The target is a bacterial Pleckstrin homology domain-containing protein from Parabacteroides.

Target sequence: MGNQCFFNRITLEVYFVLQAPMSLKLGDDKLTICKLAGIKEIPFSAIEKIEPYKDYHSDIRLMGNGGFLGYTGLFRNKELGKYTAFVGNYSQAFYIRTKSGKIYVTSSEQREEIIRQIQLKL

Starting minibinder sequence: HMTFAEQFLAAVERFEKEGGSPLELELLIIFGFDTLIEMLERHQDDGEPFDEEMALEVIKGIARLEGDEASIDSMWNTLMSQ

Predicted starting complex, target first:
């Protein structure tokens, strides 16, 4: 599905509604996070640590969207530090610390299975 | 094809001229922030030159949609500190 109809008002609204929920694809060697403006691929080889994220209620939004159809942007937690969020539902959130030190937080209804599968490949 | 930043800015201009639903407004604001993050990630992860002028234009578009032009400097400083 291409973006050629992006400038039509009705097409724009349909496009964004279809993209609004965060979605994750677990591949053989990477996790793919589907965003409104593109995708984010995180190779398993770049992952240092992946764990459930529960301590989010005190997080500070530095820049981004918070609460309408999800959370995207730059956030900070006093223990985890700065992170890039692609979160649909924080109750289902997990964080990924990469070997470069970058931290991503995302979410999935399949959180525990995704964490298990990725940890098997670390 | 137009970049996501160009698509966002075109959508802001259209929204300002023609108006739109409250849902369209919120989705457009989200698209603006997601566009900024995409630009930052392509720079940090893929080594693409960071287009500061375009990023500032996207920030200004978000600020106009939110009706909070005072946030431009805060968003810019946050983005450039990454």

All structures and binding outcomes here are computed predictions, not measurements.

True or false: mutating binder Phe33 to Asn weakens predicted binding. False; the variant is predicted to bind more tightly. On helix 2, Phe33 lies against target Met63, Gly64 and Asn65, while the smaller, polar Asn reaches only Gly64. Binder Leu23 gains contact with target Leu69, and binder Glu41 moves its salt bridge from target Lys35 to Lys40. These contacts do not clearly explain the gain. This variant becomes the parent sequence, the basis for further mutations.

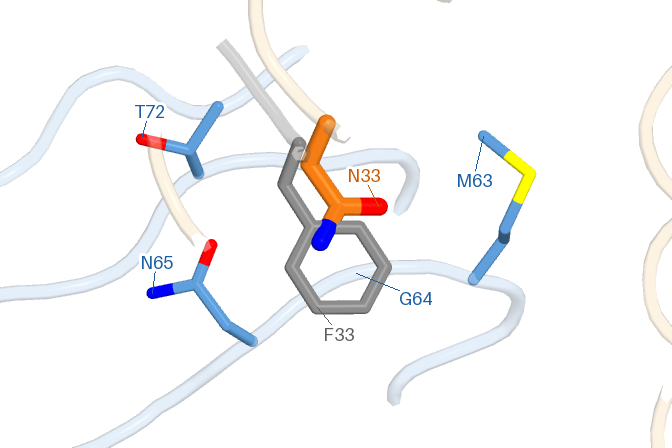
Binder Phe33 to Asn, with the old side chain gray, the new one orange, and target Met63, Gly64, Asn65 and Thr72 blue. Throughout, dashed lines are the polar contacts of just the one model drawn; the text goes by what most predictions agree on, which may be fewer bonds.

After Arg14 to Leu and Asn33 to Tyr, how well does this binder bind? Better than before, the model predicts. Tyr33 spans target Met63, Gly64 and Asn65 and hydrogen bonds to the Gly64 backbone, so a ring with a hydroxyl may suit this site better than a plain ring. On helix 1, Leu14 grazes target Phe7, whereas Arg had no lasting partner. Neither mutation can be credited alone, and both enter the parent sequence.

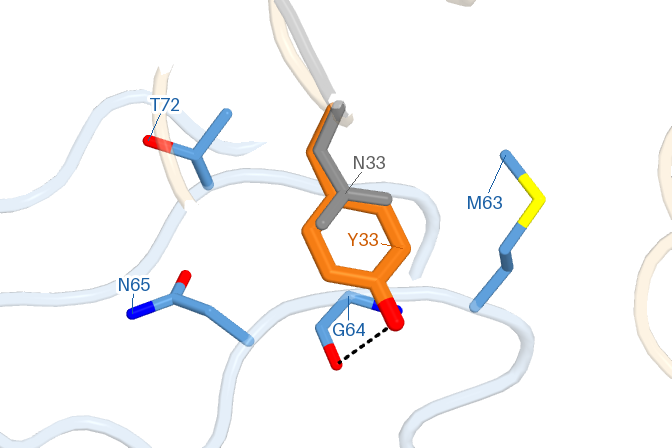
Binder Asn33 to Tyr beside target Met63, Gly64 and Asn65.

What happens to affinity when Glu24 to Asp, Asp45 to Ser and Met75 to Phe are introduced into the binder? Predicted affinity falls sharply, and the binder cannot be placed reliably. In the parent sequence, Glu24 forms a salt bridge with target Arg9, Asp45 pairs with target Lys40 and Lys102, and Met75 on helix 4 meets target Met63. Shortening one acid, removing another or adding a rigid ring could each be responsible.

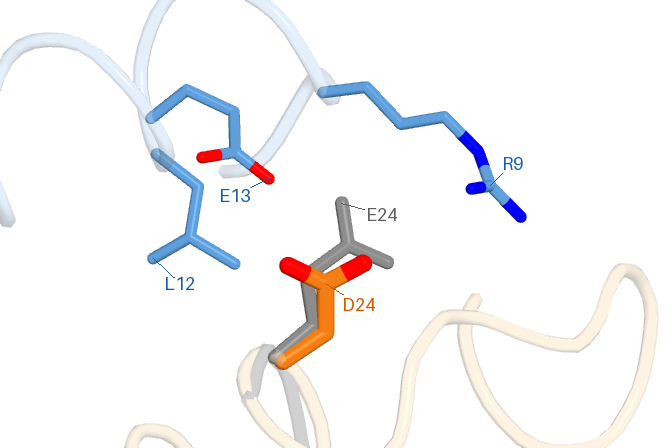
Binder Glu24 to Asp, overlaid on the parent's pose near target Arg9, Leu12 and Glu13.

Can you identify the impact of Asp34 to Tyr on this binder? Predicted binding strength decreases greatly. From the middle of helix 2, Asp34 hydrogen bonds to the backbone of target Leu36 and Ala37. Tyr touches target Lys35, Ala37 and Phe86 but makes neither bond, and binder Phe4 loses target Gly38. The bulky ring seems a poor substitute for a carboxylate holding this target loop.

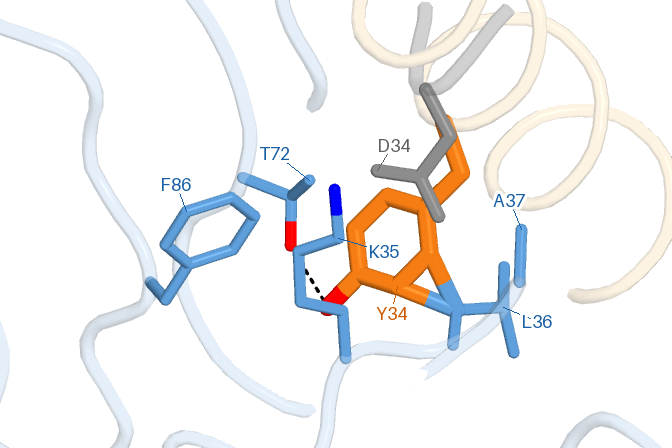
Binder Asp34 to Tyr among target Lys35, Leu36, Ala37 and Phe86.

True or false: the binder's Ile37 to Leu variant is predicted to bind less tightly than the parent sequence. False; modelled binding is roughly equal. Both isomers rest against target Gly73, Thr84 and Phe86, and Leu also reaches target Leu74. The patch apparently accepts either hydrophobic shape, and Ile37 stays.

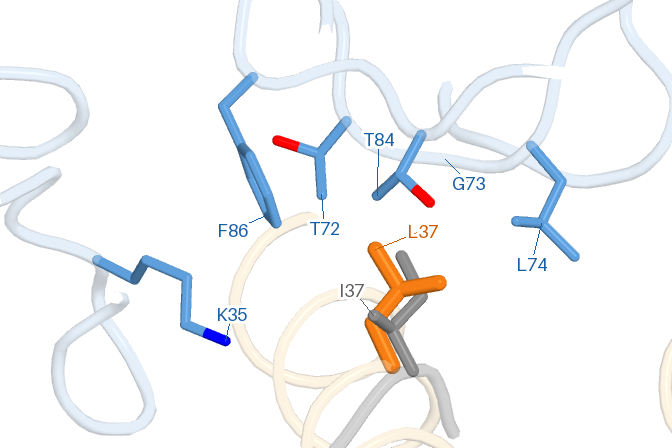
Binder Ile37 to Leu facing target Gly73, Leu74, Thr84 and Phe86.

After Leu36 to His, how well does this binder bind? It is expected to bind far less well. Leu36 on helix 2 sits against target Met63, whereas His finds no stable partner. Binder Ile37 also loses target Phe86, although binder Glu26 gains contacts around target Gly67 and Phe68. A polar imidazole is probably a poor match for the greasy methionine side chain.

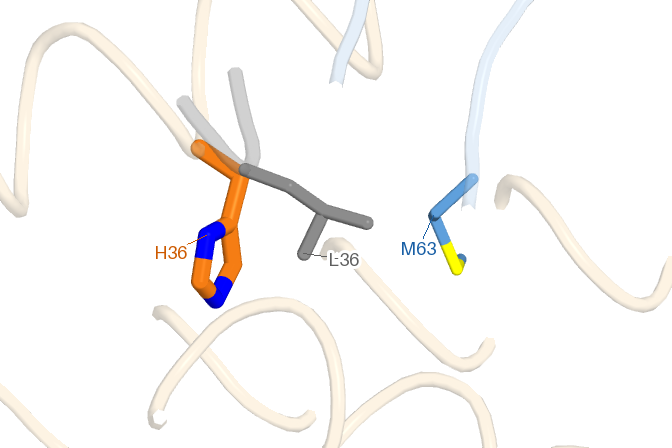
Binder Leu36 to His next to target Met63.

What happens to affinity when binder Ala11 is mutated to Gly? Predicted affinity holds steady. Ala11 on helix 1 only brushes target Phe6, and Gly similarly brushes target Phe7. The methyl group appears to contribute little at this edge of the interface, and the parent sequence is unchanged.

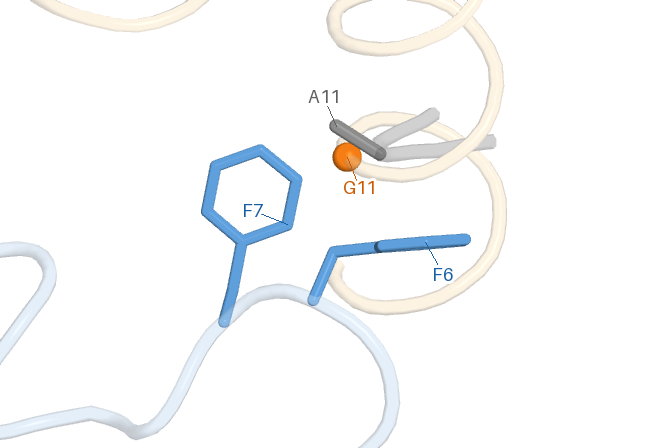
Binder Ala11 to Gly near target Phe6 and Phe7.

What is the impact of Phe8 to Leu with Asp34 to Tyr on this binder? Computed binding strength drops steeply. Neither residue at position 8 keeps contact with the target. Tyr34 hydrogen bonds to target Thr72 but gives up Asp's bonds to the backbone of target Leu36 and Ala37. The binder shifts, and its Glu26 loses a hydrogen bond to target Asn65. Since Tyr34 is damaging alone, it is the likely cause.

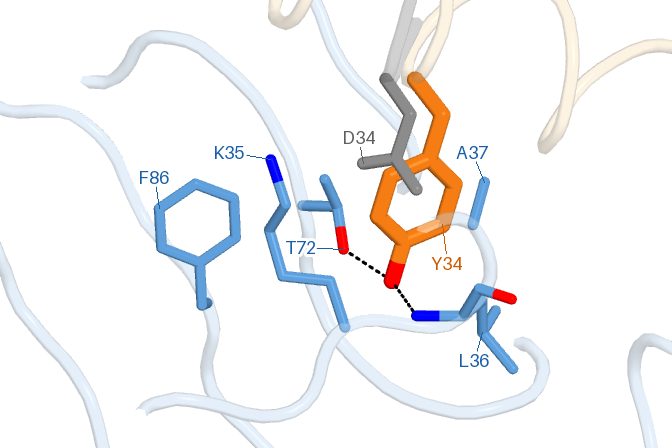
Binder Asp34 to Tyr with target Leu36, Ala37 and Thr72.

True or false: combining Ala10 to Tyr, Ser21 to Gln and Leu27 to Ile loosens the binder's predicted hold. False; predicted binding is about the same. Tyr10 on helix 1 skims target Gln4, and loop position 21 has no steady partner before or after. On helix 2, Leu27 touches target Leu69, while Ile touches target Phe16, plausibly an even hydrophobic trade. Binder Glu26 loses its bond to target Asn65 without evident net cost. None of the three is kept.

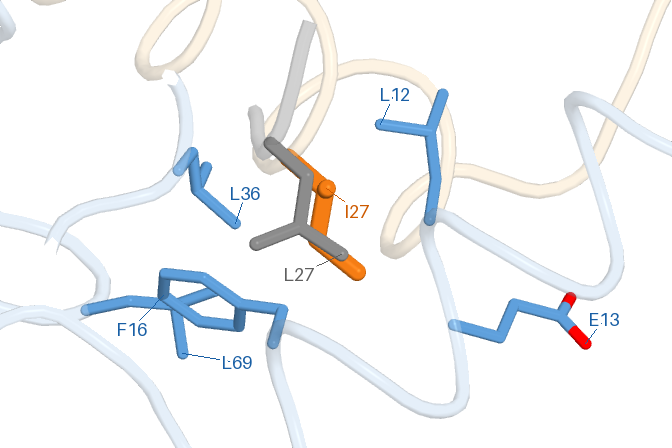
Binder Leu27 to Ile near target Phe16, Leu36 and Leu69.

After Gln7 to Ala, how well does this binder bind? About as well as before, by prediction. Gln7 on helix 1 has no persistent target contact. Ala lightly touches target Phe7, and binder Leu14 gains target Asn8, but these peripheral contacts seem too minor to matter. Gln7 remains.

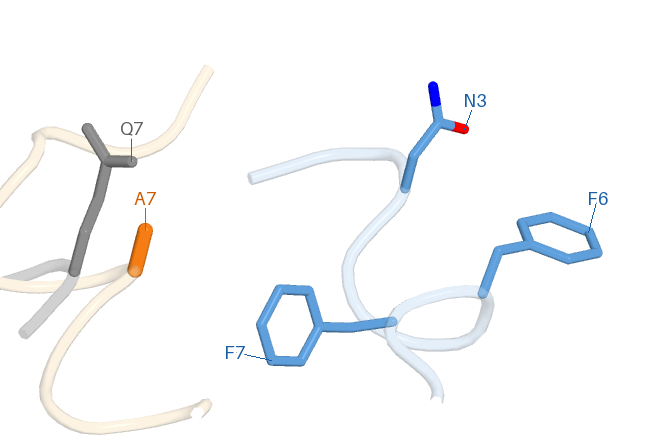
Binder Gln7 to Ala near target Asn3, Phe6 and Phe7.

What happens to affinity when the binder receives Phe8 to Leu alone? Modelled affinity stays level. Neither side chain at this helix 1 position engages the target steadily, which supports blaming Tyr34 for the earlier paired result. The parent sequence keeps Phe8.

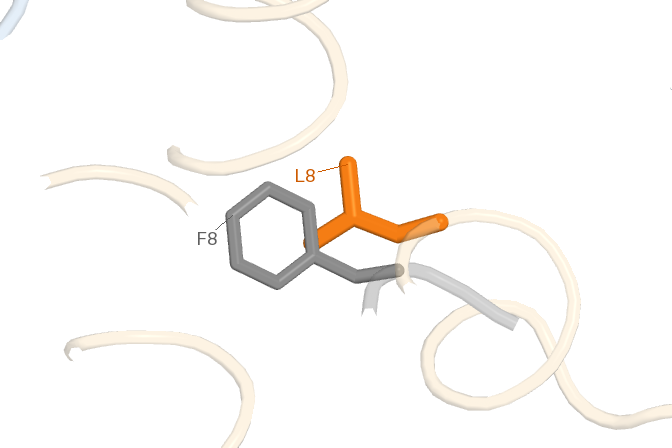
Binder Phe8 to Leu, with no target residue close enough to draw.

Can you identify the impact of Phe4 to Trp and Tyr33 to His on this binder? Predicted binding strength decreases greatly. Trp4 on helix 1 covers target Ala37 and Gly38, as Phe does. His33 still meets target Met63, Gly64 and Asn65 but lacks Tyr's bond to the Gly64 backbone, and binder Glu26 loses its bond to Asn65. The shorter reach of His may matter, but the bulk of Trp cannot be ruled out.

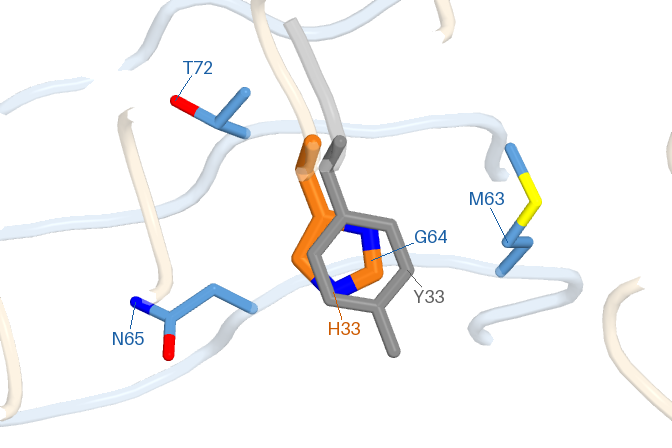
Binder Tyr33 to His beside target Met63, Gly64 and Asn65.

True or false: the binder's Glu38 to Val variant is expected to bind less tightly than the parent sequence. False; computed binding is roughly equal. This helix 2 position exchanges a salt bridge with target Lys35 for nonpolar contact with target Ala37. Either the bridge is worth little or the new contact offsets its loss. Val is not adopted.

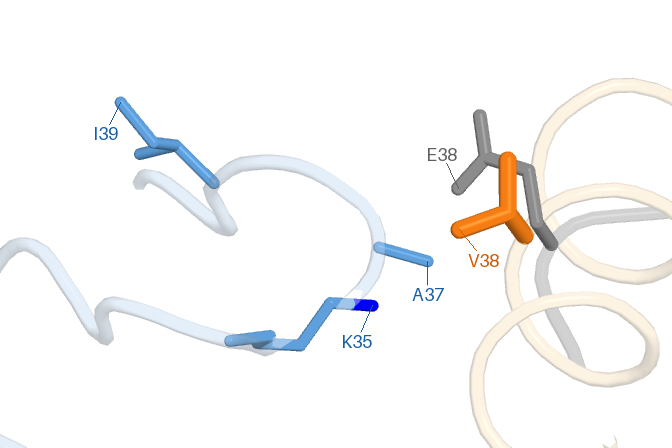
Binder Glu38 to Val near target Lys35, Ala37 and Ile39.

After Glu24 to Arg and Gln44 to His, how well does this binder bind? Much less well, the model predicts, and no dependable complex emerges. In the parent sequence, Glu24 pairs with target Arg9 despite lying near the like charge of target Glu13, and Gln44 hydrogen bonds to target Lys102. Arg24 might repel Arg9, and His44 might lose the lysine, disturbing both ends of helix 2, but their effects cannot be separated.

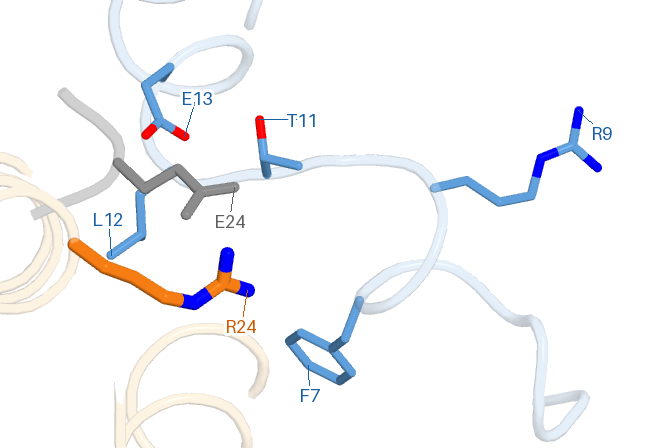
Binder Glu24 to Arg near target Arg9, Leu12 and Glu13.

What happens to affinity when the binder takes Glu24 to Ile, Phe31 to Ala and Tyr33 to Arg? Predicted affinity plunges, leaving the binder's placement uncertain. Ile cannot keep Glu's salt bridge to target Arg9, Ala lacks the ring that covers target Leu36 and Ala37, and Arg puts a flexible cation where Tyr lies along target Met63, Gly64 and Asn65. Any of these could contribute.

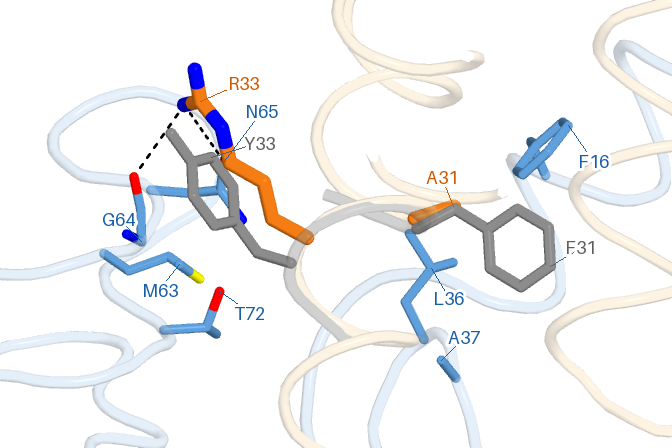
Binder Tyr33 to Arg and Phe31 to Ala with target Phe16, Leu36, Ala37, Met63 and Gly64.

What is the impact of Leu14 to Val with Asp34 to Tyr on this binder? Expected binding strength falls by a wide margin. Val14 grazes target Phe7 just as Leu does. Tyr34 keeps a backbone hydrogen bond to target Ala37 but not to target Leu36, and the binder shifts, its Phe4 losing target Gly38 and its Leu23 losing target Leu69. Tyr34 is again the probable cause.

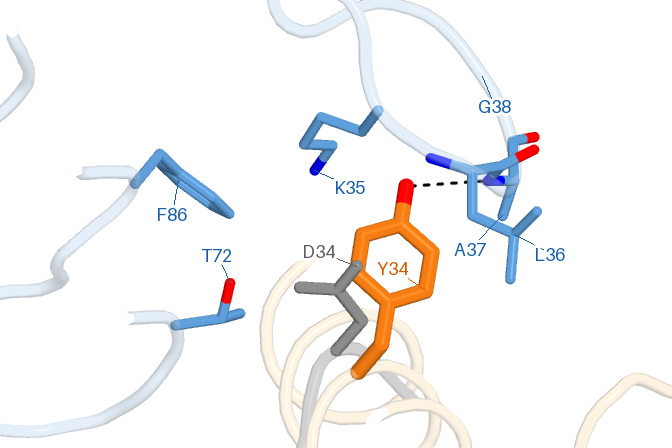
Binder Asp34 to Tyr along target Lys35, Leu36, Ala37 and Gly38.

True or false: a binder with Phe4 to Tyr, Asp34 to Glu and Glu38 to Asn is predicted to bind less tightly than the parent sequence. False; predicted binding is tighter. Tyr4 retains the ring contacts with target Ala37 and Gly38 and adds a hydrogen bond to the Gly38 backbone. Glu34 preserves both backbone bonds to target Leu36 and Ala37, while its longer chain lies along target Lys35 and Leu36. Asn38 gives up the Lys35 salt bridge and only brushes Ala37. Further along, binder Glu26 gains backbone bonds to target Phe68 and Leu69. The added hydrogen bonds may explain the gain, though no mutation is isolated. All three join the parent sequence.

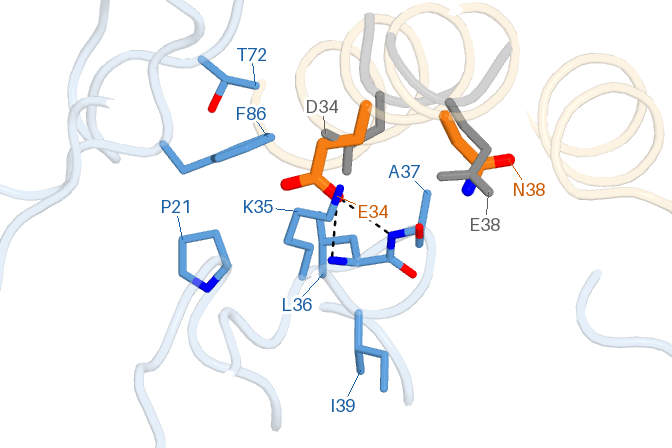
Binder Asp34 to Glu and Glu38 to Asn by target Lys35, Leu36 and Ala37.

After Glu34 to Leu, how well does this binder bind? It is predicted to bind far less well. Leu touches target Lys35, Leu36, Thr72 and Phe86, but its side chain cannot make Glu's backbone hydrogen bonds. The binder moves, breaking the bonds from its Tyr4 to target Gly38 and from its Glu26 to target Asn65. As with Tyr, nonpolar contact apparently cannot replace the carboxylate, so Glu34 stays.

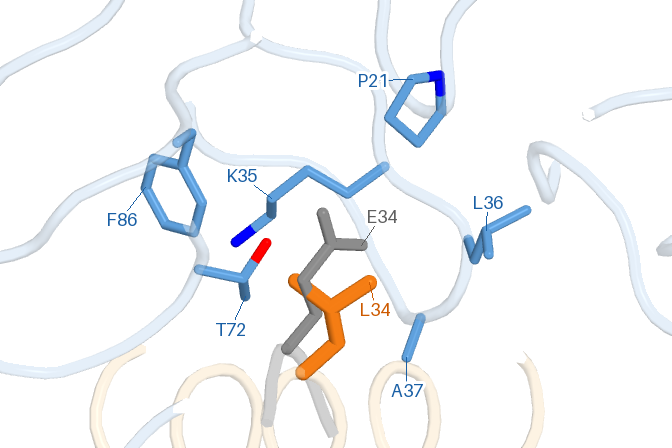
Binder Glu34 to Leu among target Lys35, Leu36, Ala37, Thr72 and Phe86.

The best design overall carries Phe4 to Tyr, Arg14 to Leu, Phe33 to Tyr, Asp34 to Glu and Glu38 to Asn, and is predicted to bind far better than the starting design.

Final sequence: HMTYAEQFLAAVELFEKEGGSPLELELLIIFGYETLINMLERHQDDGEPFDEEMALEVIKGIARLEGDEASIDSMWNTLMSQ

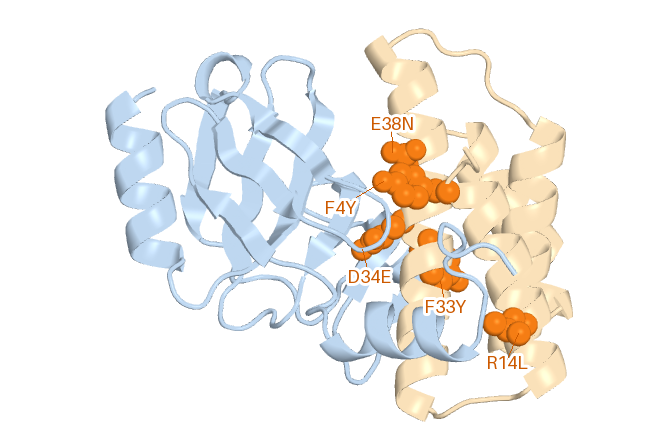
The final complex, with the target pale blue, the binder pale orange and side chains that differ from the start as orange spheres.

The predictions favor a binder whose helix 2 carries the interface, supported by helices 1 and 4. The clearest preferences are an acid at position 34, bonding to the backbone of target Leu36 and Ala37, and a hydrophobic Leu at binder position 36 against target Met63, which binder Met75 and Leu79 also contact. Tyr at binder positions 4 and 33 is favored, though each arrives alongside other mutations, and Tyr33's backbone bond is absent from the final model.

That model also uses hydrophobic side chains at binder positions 27, 30, 31 and 37, with Ile or Leu serving at 37. Binder Glu26 bonds to the backbone of target Phe68 and Leu69, while binder Glu41, Gln44 and Asp45 face the positive patch of target Lys40 and Lys102. The substitutions tried at binder positions 7, 8, 10, 11 and 21 make little difference, and the salt bridge at 38 appears dispensable. The predictions disfavor Tyr or Leu at 34 and His at 36. Less certainly, because the evidence comes from combined mutations, they also disfavor replacing Glu24 or putting His or Arg at 33.